# Reading the interface between a minibinder and ANASTE_00866

The starting design is a helical binder of 73 residues, set against the UPF0342 protein ANASTE_00866 from Anaerofustis.

Target sequence: MNVYDKANDLAKAIKESDEFKRYKDAAVKVDQNEEHKKMIKNFMDFQYEFYLAQMKGEQPDEKRVEEFNVLYSTISNITDIKEFMEAQMYFARLMEDIQKTVAEASDTGLAFLNELVGK

Starting binder: SEEETRRIERFLASLPPEVRQFLEENPDLLEEIKRVIRSGAREEFEEAADLVRERAPDDMRAELIIWFAKRAL

The two are predicted to dock like this:
């Protein structure tokens, strides 16, 4: 069994997955509209801004929360953008699940390795 | 604890109000999410995420809730 052959098979399976096809089809539609691309960027910027506030132990600014909600409402009514955001999130979950499976294969189960990282 | 309570409060504050309202209207789901944020247990988080996906009115609300909840762990 060749590990690299199996990695190539996995890459092919990802490319042929319904999750990737959905994501790619949605991305192509959005790529055709500069205003839609700006809205997506703005939404992701808000999403990350509020994540950073969480990390700092801060509440988000009320005016920014209202702006985020308005953008959320707008995007929810634009089919191509909503589909892109949903497809992207679904594909990211698939990739995270795959990464977890691969990472579990490298767990030696050796207690001394856990002790080296202070666990 | 107070830190766990603050993490939950920041999680809720980060959601668009319309998405937060969905959780407020589904208090059993909200309490399950709070429990998992308090515990930090990844396996329990995946079960709560599946429940959110089943109950949410669309995938976008579901995945936003899950995204912010995961970052509150």
């Amino acid at each position: 069994m060749n590990v690299y052959d199996k990695a190539n098979d996995l890459a092919k399976a990802i490319k042929e997955s319904d999750e990737f096809k959905r994501y790619k089809d949605a991305a192509v539609k959005v790529d055709q509209n500069e205003e839609h691309k700006k809205m997506i960027k703005n939404f992701m910027d808000f999403q990350y801004e509020f994540y950073l506030a969480q990390m700092k132990g801060e509440q988000p600014d009320e005016k920014r929360v209202e702006e985020f909600n308005v953008l959320y409402s707008t995007i929810s009514n634009i089919t191509d953008i909503k589909e892109f955001m949903e497809a992207q999130m679904y594909f990211a979950r698939l990739m995270e699940d795959i990464q977890k499976t691969v990472a579990e294969a490298s767990d030696t189960g050796l207690a001394f390795l856990n002790e080296l990282v202070g666990k | 604890s107070e830190e766990e309570t603050r993490r939950i409060e920041r999680f809720l504050a980060s959601l668009p109000p319309e998405v937060r309202q969905f959780l407020e209207e589904n208090p059993d789901l909200l309490e399950e999410i709070k429990r998992v944020i308090r515990s930090g247990a990844r396996e329990e988080f995946e079960e709560a995420a599946d429940l959110v996906r089943e109950r949410a009115p669309d995938d976008m609300r579901a995945e936003l809730i899950i995204w912010f909840a995961k970052r509150a762990l």

The binder's fifth helix lays Met60, Leu64, Trp67 and Phe68 on a largely nonpolar target surface that includes Phe43, Phe50, Tyr51, Tyr72 and Met89. Its first helix reaches the target's Gln54 and the loop beyond, while the start of its second lies by the target's Asn69. Every structure and binding effect described here is a computational prediction, with nothing measured.

Each candidate is made from, and compared with, the working design, meaning the best one so far.

## Where the first two helices meet the target

Which word fits the predicted binding of the P17R candidate, stronger or weaker? Stronger. The binder's Pro17 rests against the target's Val65 and Asn69. Arginine keeps the Asn69 contact, adds a backbone hydrogen bond to it, and forms a salt bridge with the target's Glu66. That charge pairing probably outweighs the hydrogen bonds lost at binder positions 18 and 61. P17R enters the working design.

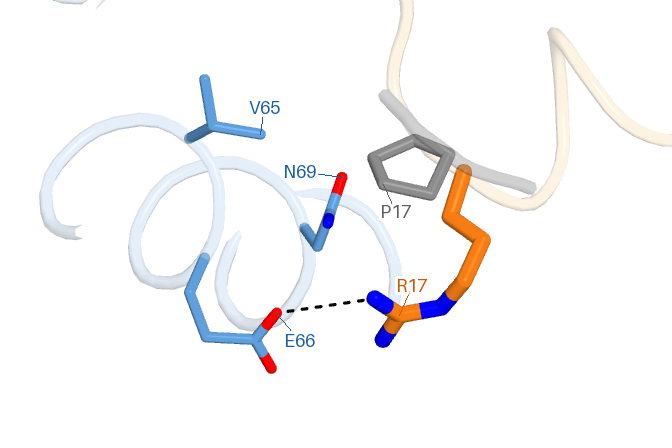
P17R beside the target's Val65, Glu66 and Asn69, with the old side chain gray, the new one orange and target residues blue. The close-ups each come from a single predicted structure, whose polar contacts are dashed; the discussion ignores those that don't recur across predictions.

Would S14M/R61M be expected to make binding worse or better? Better. Ser14, in the binder's first helix, only grazes the target, whereas methionine settles against the target's Phe50, Ala53, Gln54 and Pro60, a patch suited to a flexible, greasy chain. Position 61, in the fifth helix, just brushes the target's Tyr72 before and after. The new packing is attractive, but this comparison cannot divide the credit. Both edits carry forward.

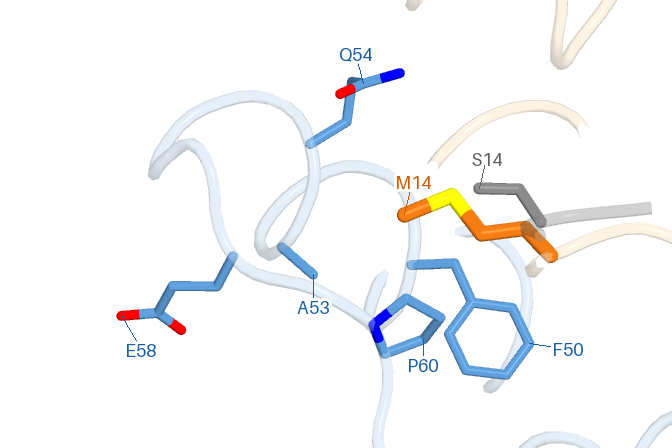
S14M among the target's Phe50, Ala53, Gln54, Glu58 and Pro60.

Is predicted binding lower or higher after M14L/F68Q? Much lower. Leucine keeps most of the binder's Met14 contacts but misses the target's Ala53. In the fifth helix, Phe68 lies against the target's Gln47, Phe50 and Phe68, and glutamine gives up that packing. Losing the aromatic ring is a plausible cause, though either edit may contribute. Neither is kept.

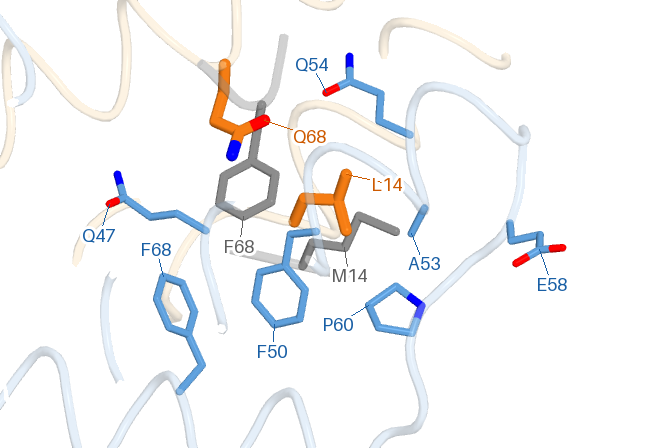
M14L/F68Q with the target's Gln47, Phe50, Ala53, Gln54, Glu58, Pro60 and Phe68.

## Around the target's Arg93

How does E63P/A72G affect modelled binding? Negatively, by a wide margin. Proline at binder position 63 still touches the target's Met89 but loses the glutamate's salt bridge to Arg93. Position 72 skims the target's Gln54 as either alanine or glycine. Both new residues tend to destabilize helices, so the fifth helix itself may suffer. The working design is unchanged.

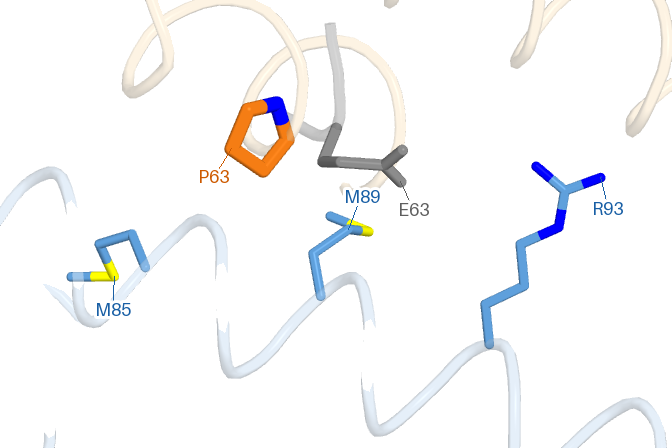
E63P near the target's Met85, Met89 and Arg93.

Is the E46K/D59E/K70R candidate predicted to bind more strongly or more weakly? More strongly. Binder position 46, in the fourth helix, has no lasting target contact either way. In the fifth, Glu59 gives up the aspartate's contacts with the target's Tyr90 but reaches Arg22 for a salt bridge. Arg70 keeps the lysine's bridge to the target's Glu96 and adds Asp97. The extra pairings may explain the gain, although no edit is tested alone. All three are adopted.

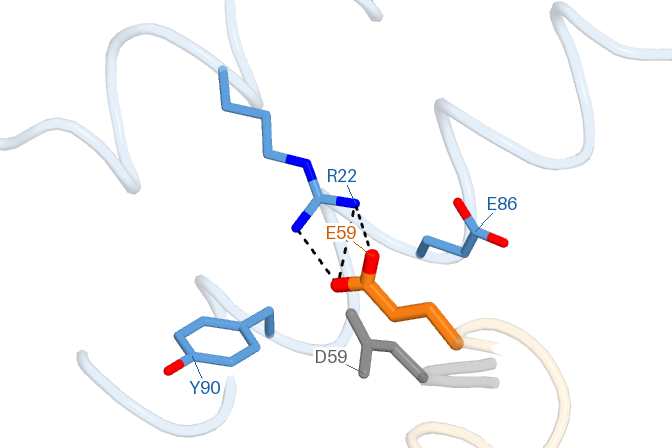
D59E with the target's Arg22, Glu86 and Tyr90.

Would R53E make the binder worse or better at binding in the model? Better. Arg53, in the binder's fourth helix, leans on the target's Tyr90 but holds a positive charge near Arg93. Glutamate turns that likely repulsion into a salt bridge, and the binder's Glu63 now pairs with Arg93 too. This site appears to favor acidic neighbors. R53E joins the working design.

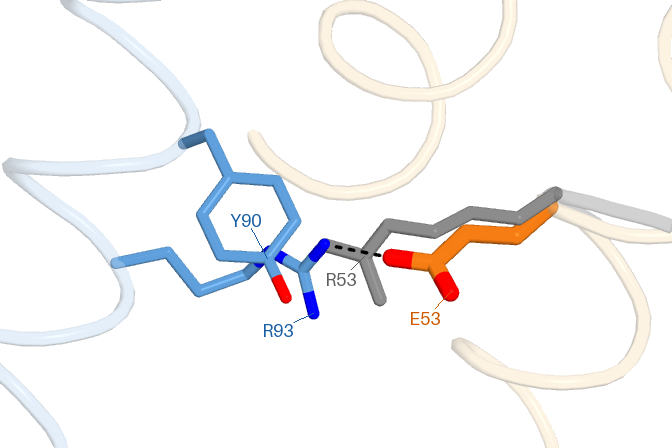
R53E beside the target's Tyr90 and Arg93.

## The loop after the first helix and the face of the fifth

Does P16I leave predicted binding lower or higher? Far lower. The binder's Pro16 sits in a loop against the target's Phe68 and Tyr72. With isoleucine, no reliable bound arrangement emerges, so there are no new contacts to read. Proline's ring may both suit these aromatics and hold the loop in shape. Pro16 stays.

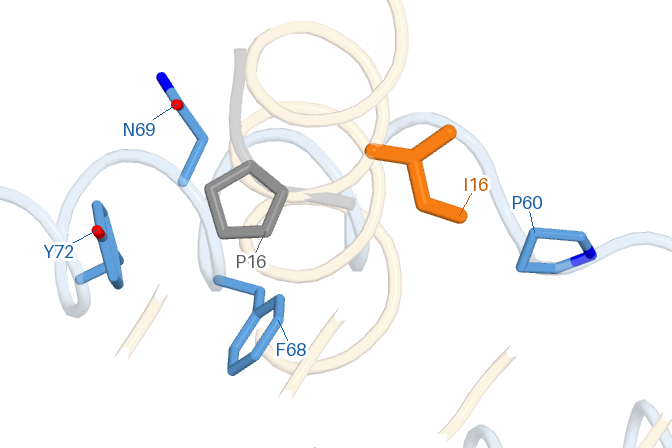
P16I laid onto the earlier design's pose, near the target's Pro60, Phe68, Asn69 and Tyr72.

How is computed binding affected by A72M? Negatively. At the end of the binder's fifth helix, methionine presses on the target's Gln54, which alanine only skims. Meanwhile the binder's Arg7 and Arg10 lose their hydrogen bonds to Gln54, suggesting that the larger side chain disturbs them. The edit is dropped.

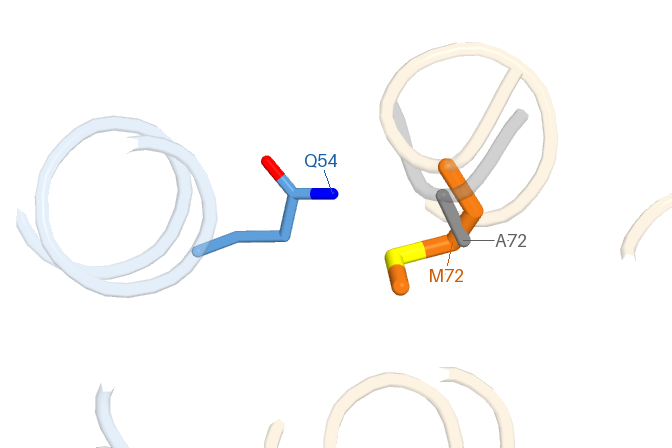
A72M next to the target's Gln54.

Stronger or weaker: what is predicted for A49G/E59L/F68L? Much weaker. Glycine removes the binder's faint contact between position 49 and the target's Arg93. Leu59 stays against the target's Glu86 but cannot pair with Arg22. Leu68 makes no consistent contact where phenylalanine meets the target's Phe50 and Phe68. Any of these losses could matter, and none of the edits is kept.

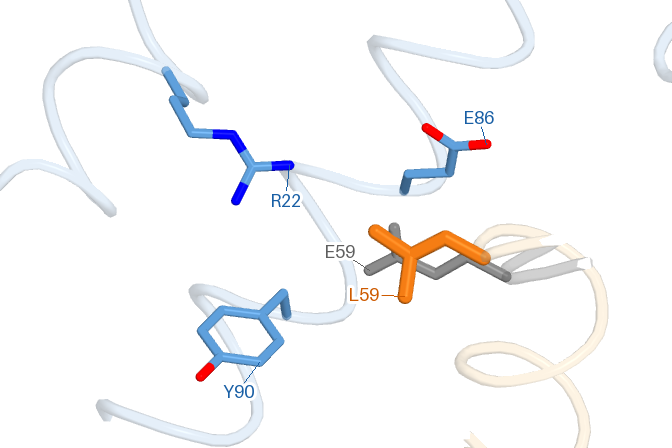
E59L with the target's Arg22, Glu86 and Tyr90.

Should L15D be expected to worsen or improve binding? Worsen it, greatly. The binder's Leu15 has no stable target contact, yet aspartate leaves the model unable to place the binder with confidence. Contacts do not explain this. Perhaps leucine supports the loop from within the binder, a job that a charged group would do poorly. Leu15 remains.

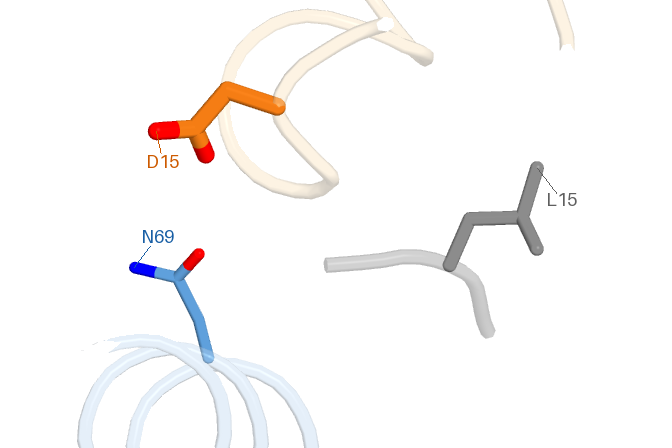
L15D laid onto the earlier design's pose, near the target's Asn69.

Is modelled binding lower or higher with E18D/R71L? Much lower. Asp18, in the binder's second helix, lies more closely on the target's Tyr72 than glutamate does. Leu71, in the fifth, keeps the arginine's contact with the target's Tyr51 and adds Phe50 and Gln54, but forfeits the salt bridge to Glu96. That loss, along with loosened first-helix contacts, may outweigh the added packing. The pair is set aside.

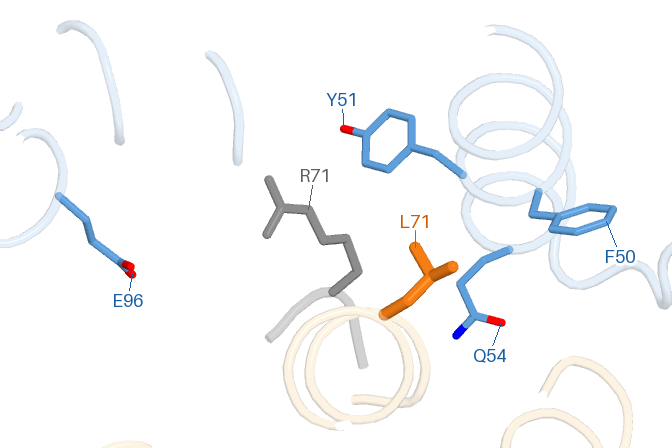
R71L among the target's Phe50, Tyr51, Gln54 and Glu96.

What does R10K/L15R do to predicted binding? It weakens it sharply, and the binder has no dependable placement. The binder's Arg10 lies along the target's Gln54 and the loop from Gly57 to Gln59, hydrogen bonding to Gln54 and the Gly57 backbone. Lysine may not reproduce that network, but position 15 also receives a charge again, which might be enough by itself. Neither edit carries forward.

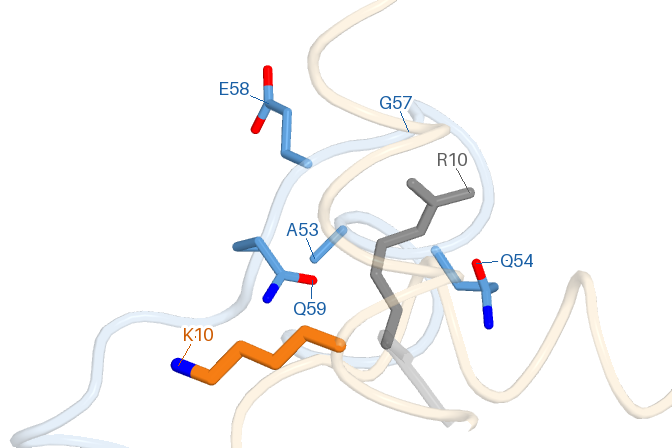
R10K laid onto the earlier design's pose, with the target's Ala53, Gln54, Gly57, Glu58 and Gln59.

## Along the fifth helix and its neighbors

Is the L73H candidate's computed binding stronger or weaker? Neither; it is about equal. This is the binder's terminal residue, just past the fifth helix, and neither side chain holds a contact with the target, which probably explains the indifference. The working design keeps Leu73.

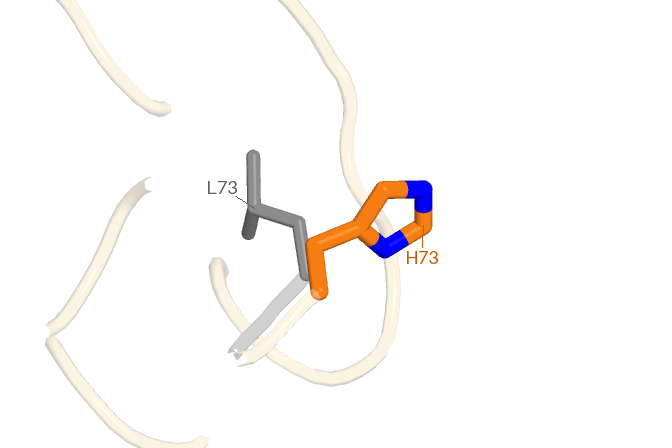
L73H, with no target residue close enough to be drawn.

In the model, would M61R make binding worse or better? Far worse. The binder's Met61 only brushes the target's Tyr72, yet restoring the original arginine leaves no convincing bound arrangement. So slight a contact cannot explain this. Since earlier designs do dock with Arg61, the preference may depend on the edits made around it. Met61 stays.

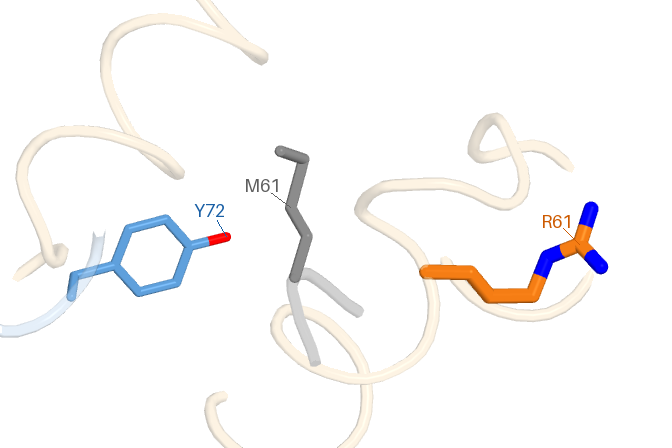
M61R laid onto the earlier design's pose, beside the target's Tyr72.

Does F11I/F68E lower or raise predicted binding? It lowers it greatly. Ile11, in the binder's first helix, gains packing on the target's Gln54, while Arg7 and Arg10 lose their hydrogen bonds there. Glu68 abandons the target's Phe50 and Phe68 and only grazes Gln47. Every candidate lacking the binder's Phe68 fares poorly, which suggests that the ring matters, though each carries other edits. This one is discarded.

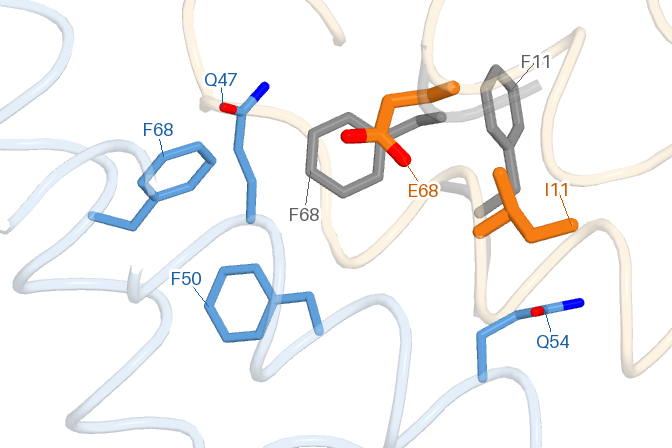
F11I/F68E with the target's Gln47, Phe50, Gln54 and Phe68.

How does modelled binding respond to W67Q? Negatively. The binder's Trp67 rests on the target's Gln47, and glutamine replaces that packing with a hydrogen bond to the same residue. The bond apparently does not make up for the broad ring. Trp67 is retained.

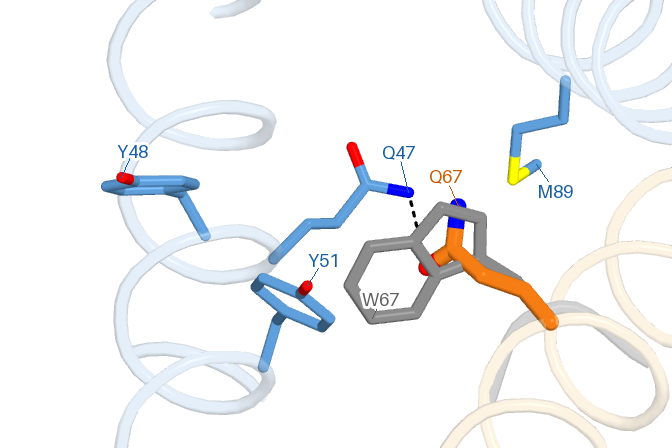
W67Q near the target's Gln47, Tyr48, Tyr51 and Met89.

Which describes the prediction for L15I/V19W/L64I, stronger binding or weaker? Much weaker. The binder's Ile15 grazes the target's Asn69, and Trp19 adds a hydrogen bond to Tyr72, on which valine already rests. Ile64 keeps the leucine's contacts with the target's Phe43 and Tyr72 but trades Phe68 for Met89. The contacts offer no clear cause; the altered shapes may fit the binder's own fold poorly. None is adopted.

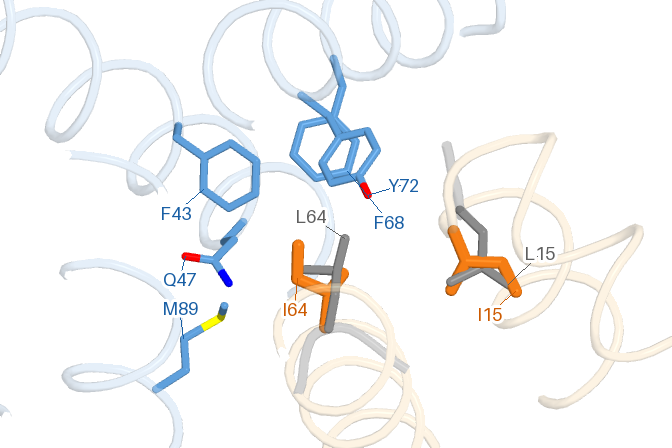
L15I/L64I with the target's Phe43, Gln47, Phe68, Tyr72 and Met89.

Would W67F be predicted to make binding worse or better? Worse. Phenylalanine at binder position 67 still lies on the target's Gln47, although the binder's Arg7 loses its backbone hydrogen bond to Gln54. Taken with W67Q, this suggests that tryptophan's size or shape matters beyond simply being aromatic. The edit is not kept.

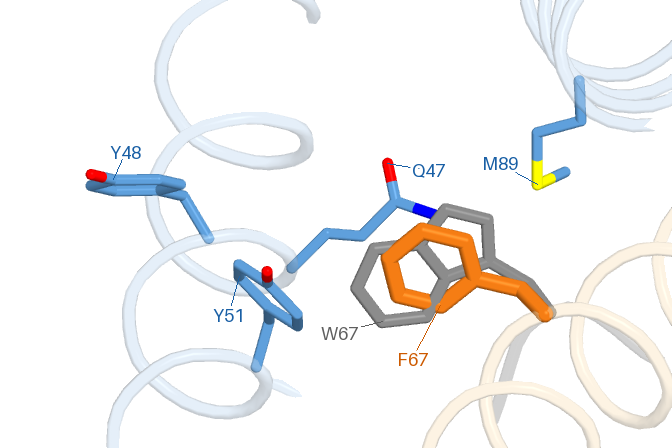
W67F near the target's Gln47, Tyr48, Tyr51 and Met89.

## What this target wants from a binder

The best design overall is the one reached with R53E, carrying S14M/P17R/E46K/R53E/D59E/R61M/K70R. It is predicted to bind far better than the start, and its interface is modelled with confidence.

Its sequence: SEEETRRIERFLAMLPREVRQFLEENPDLLEEIKRVIRSGAREEFKEAADLVEERAPDEMMAELIIWFARRAL

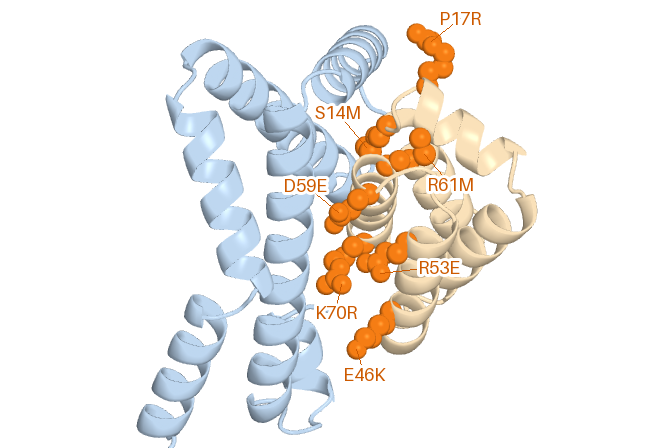
The whole final complex, with the target pale blue, the binder pale orange and side chains that differ from the start as orange spheres.

The predictions favor a nonpolar center. The binder's Met60 and Leu64 cover the target's Phe43 and Tyr72, its Met14 and Phe68 meet Phe50, and its Pro16 lies on the target's Phe68 and Tyr72. Single edits support keeping the binder's Leu15, Pro16, Met61 and Trp67; the case for Met14, Leu64 and Phe68 rests on combined edits, and Met60 is untested.

Around that center, the predictions favor complementary charges: arginine at binder position 17 for the target's Glu66, and glutamate at 53 for Arg93. With less direct evidence, they also favor glutamates at 59 and 63 for the target's Arg22 and Arg93, arginines at 70 and 71 for the acidic patch at Glu96 and Asp97, and arginine at 10 for Gln54 and the loop beyond it.

They argue against charge at binder position 15, arginine at 53 or 61, smaller side chains at 67 or 68, a long one at 72, and probably proline or glycine within the fifth helix.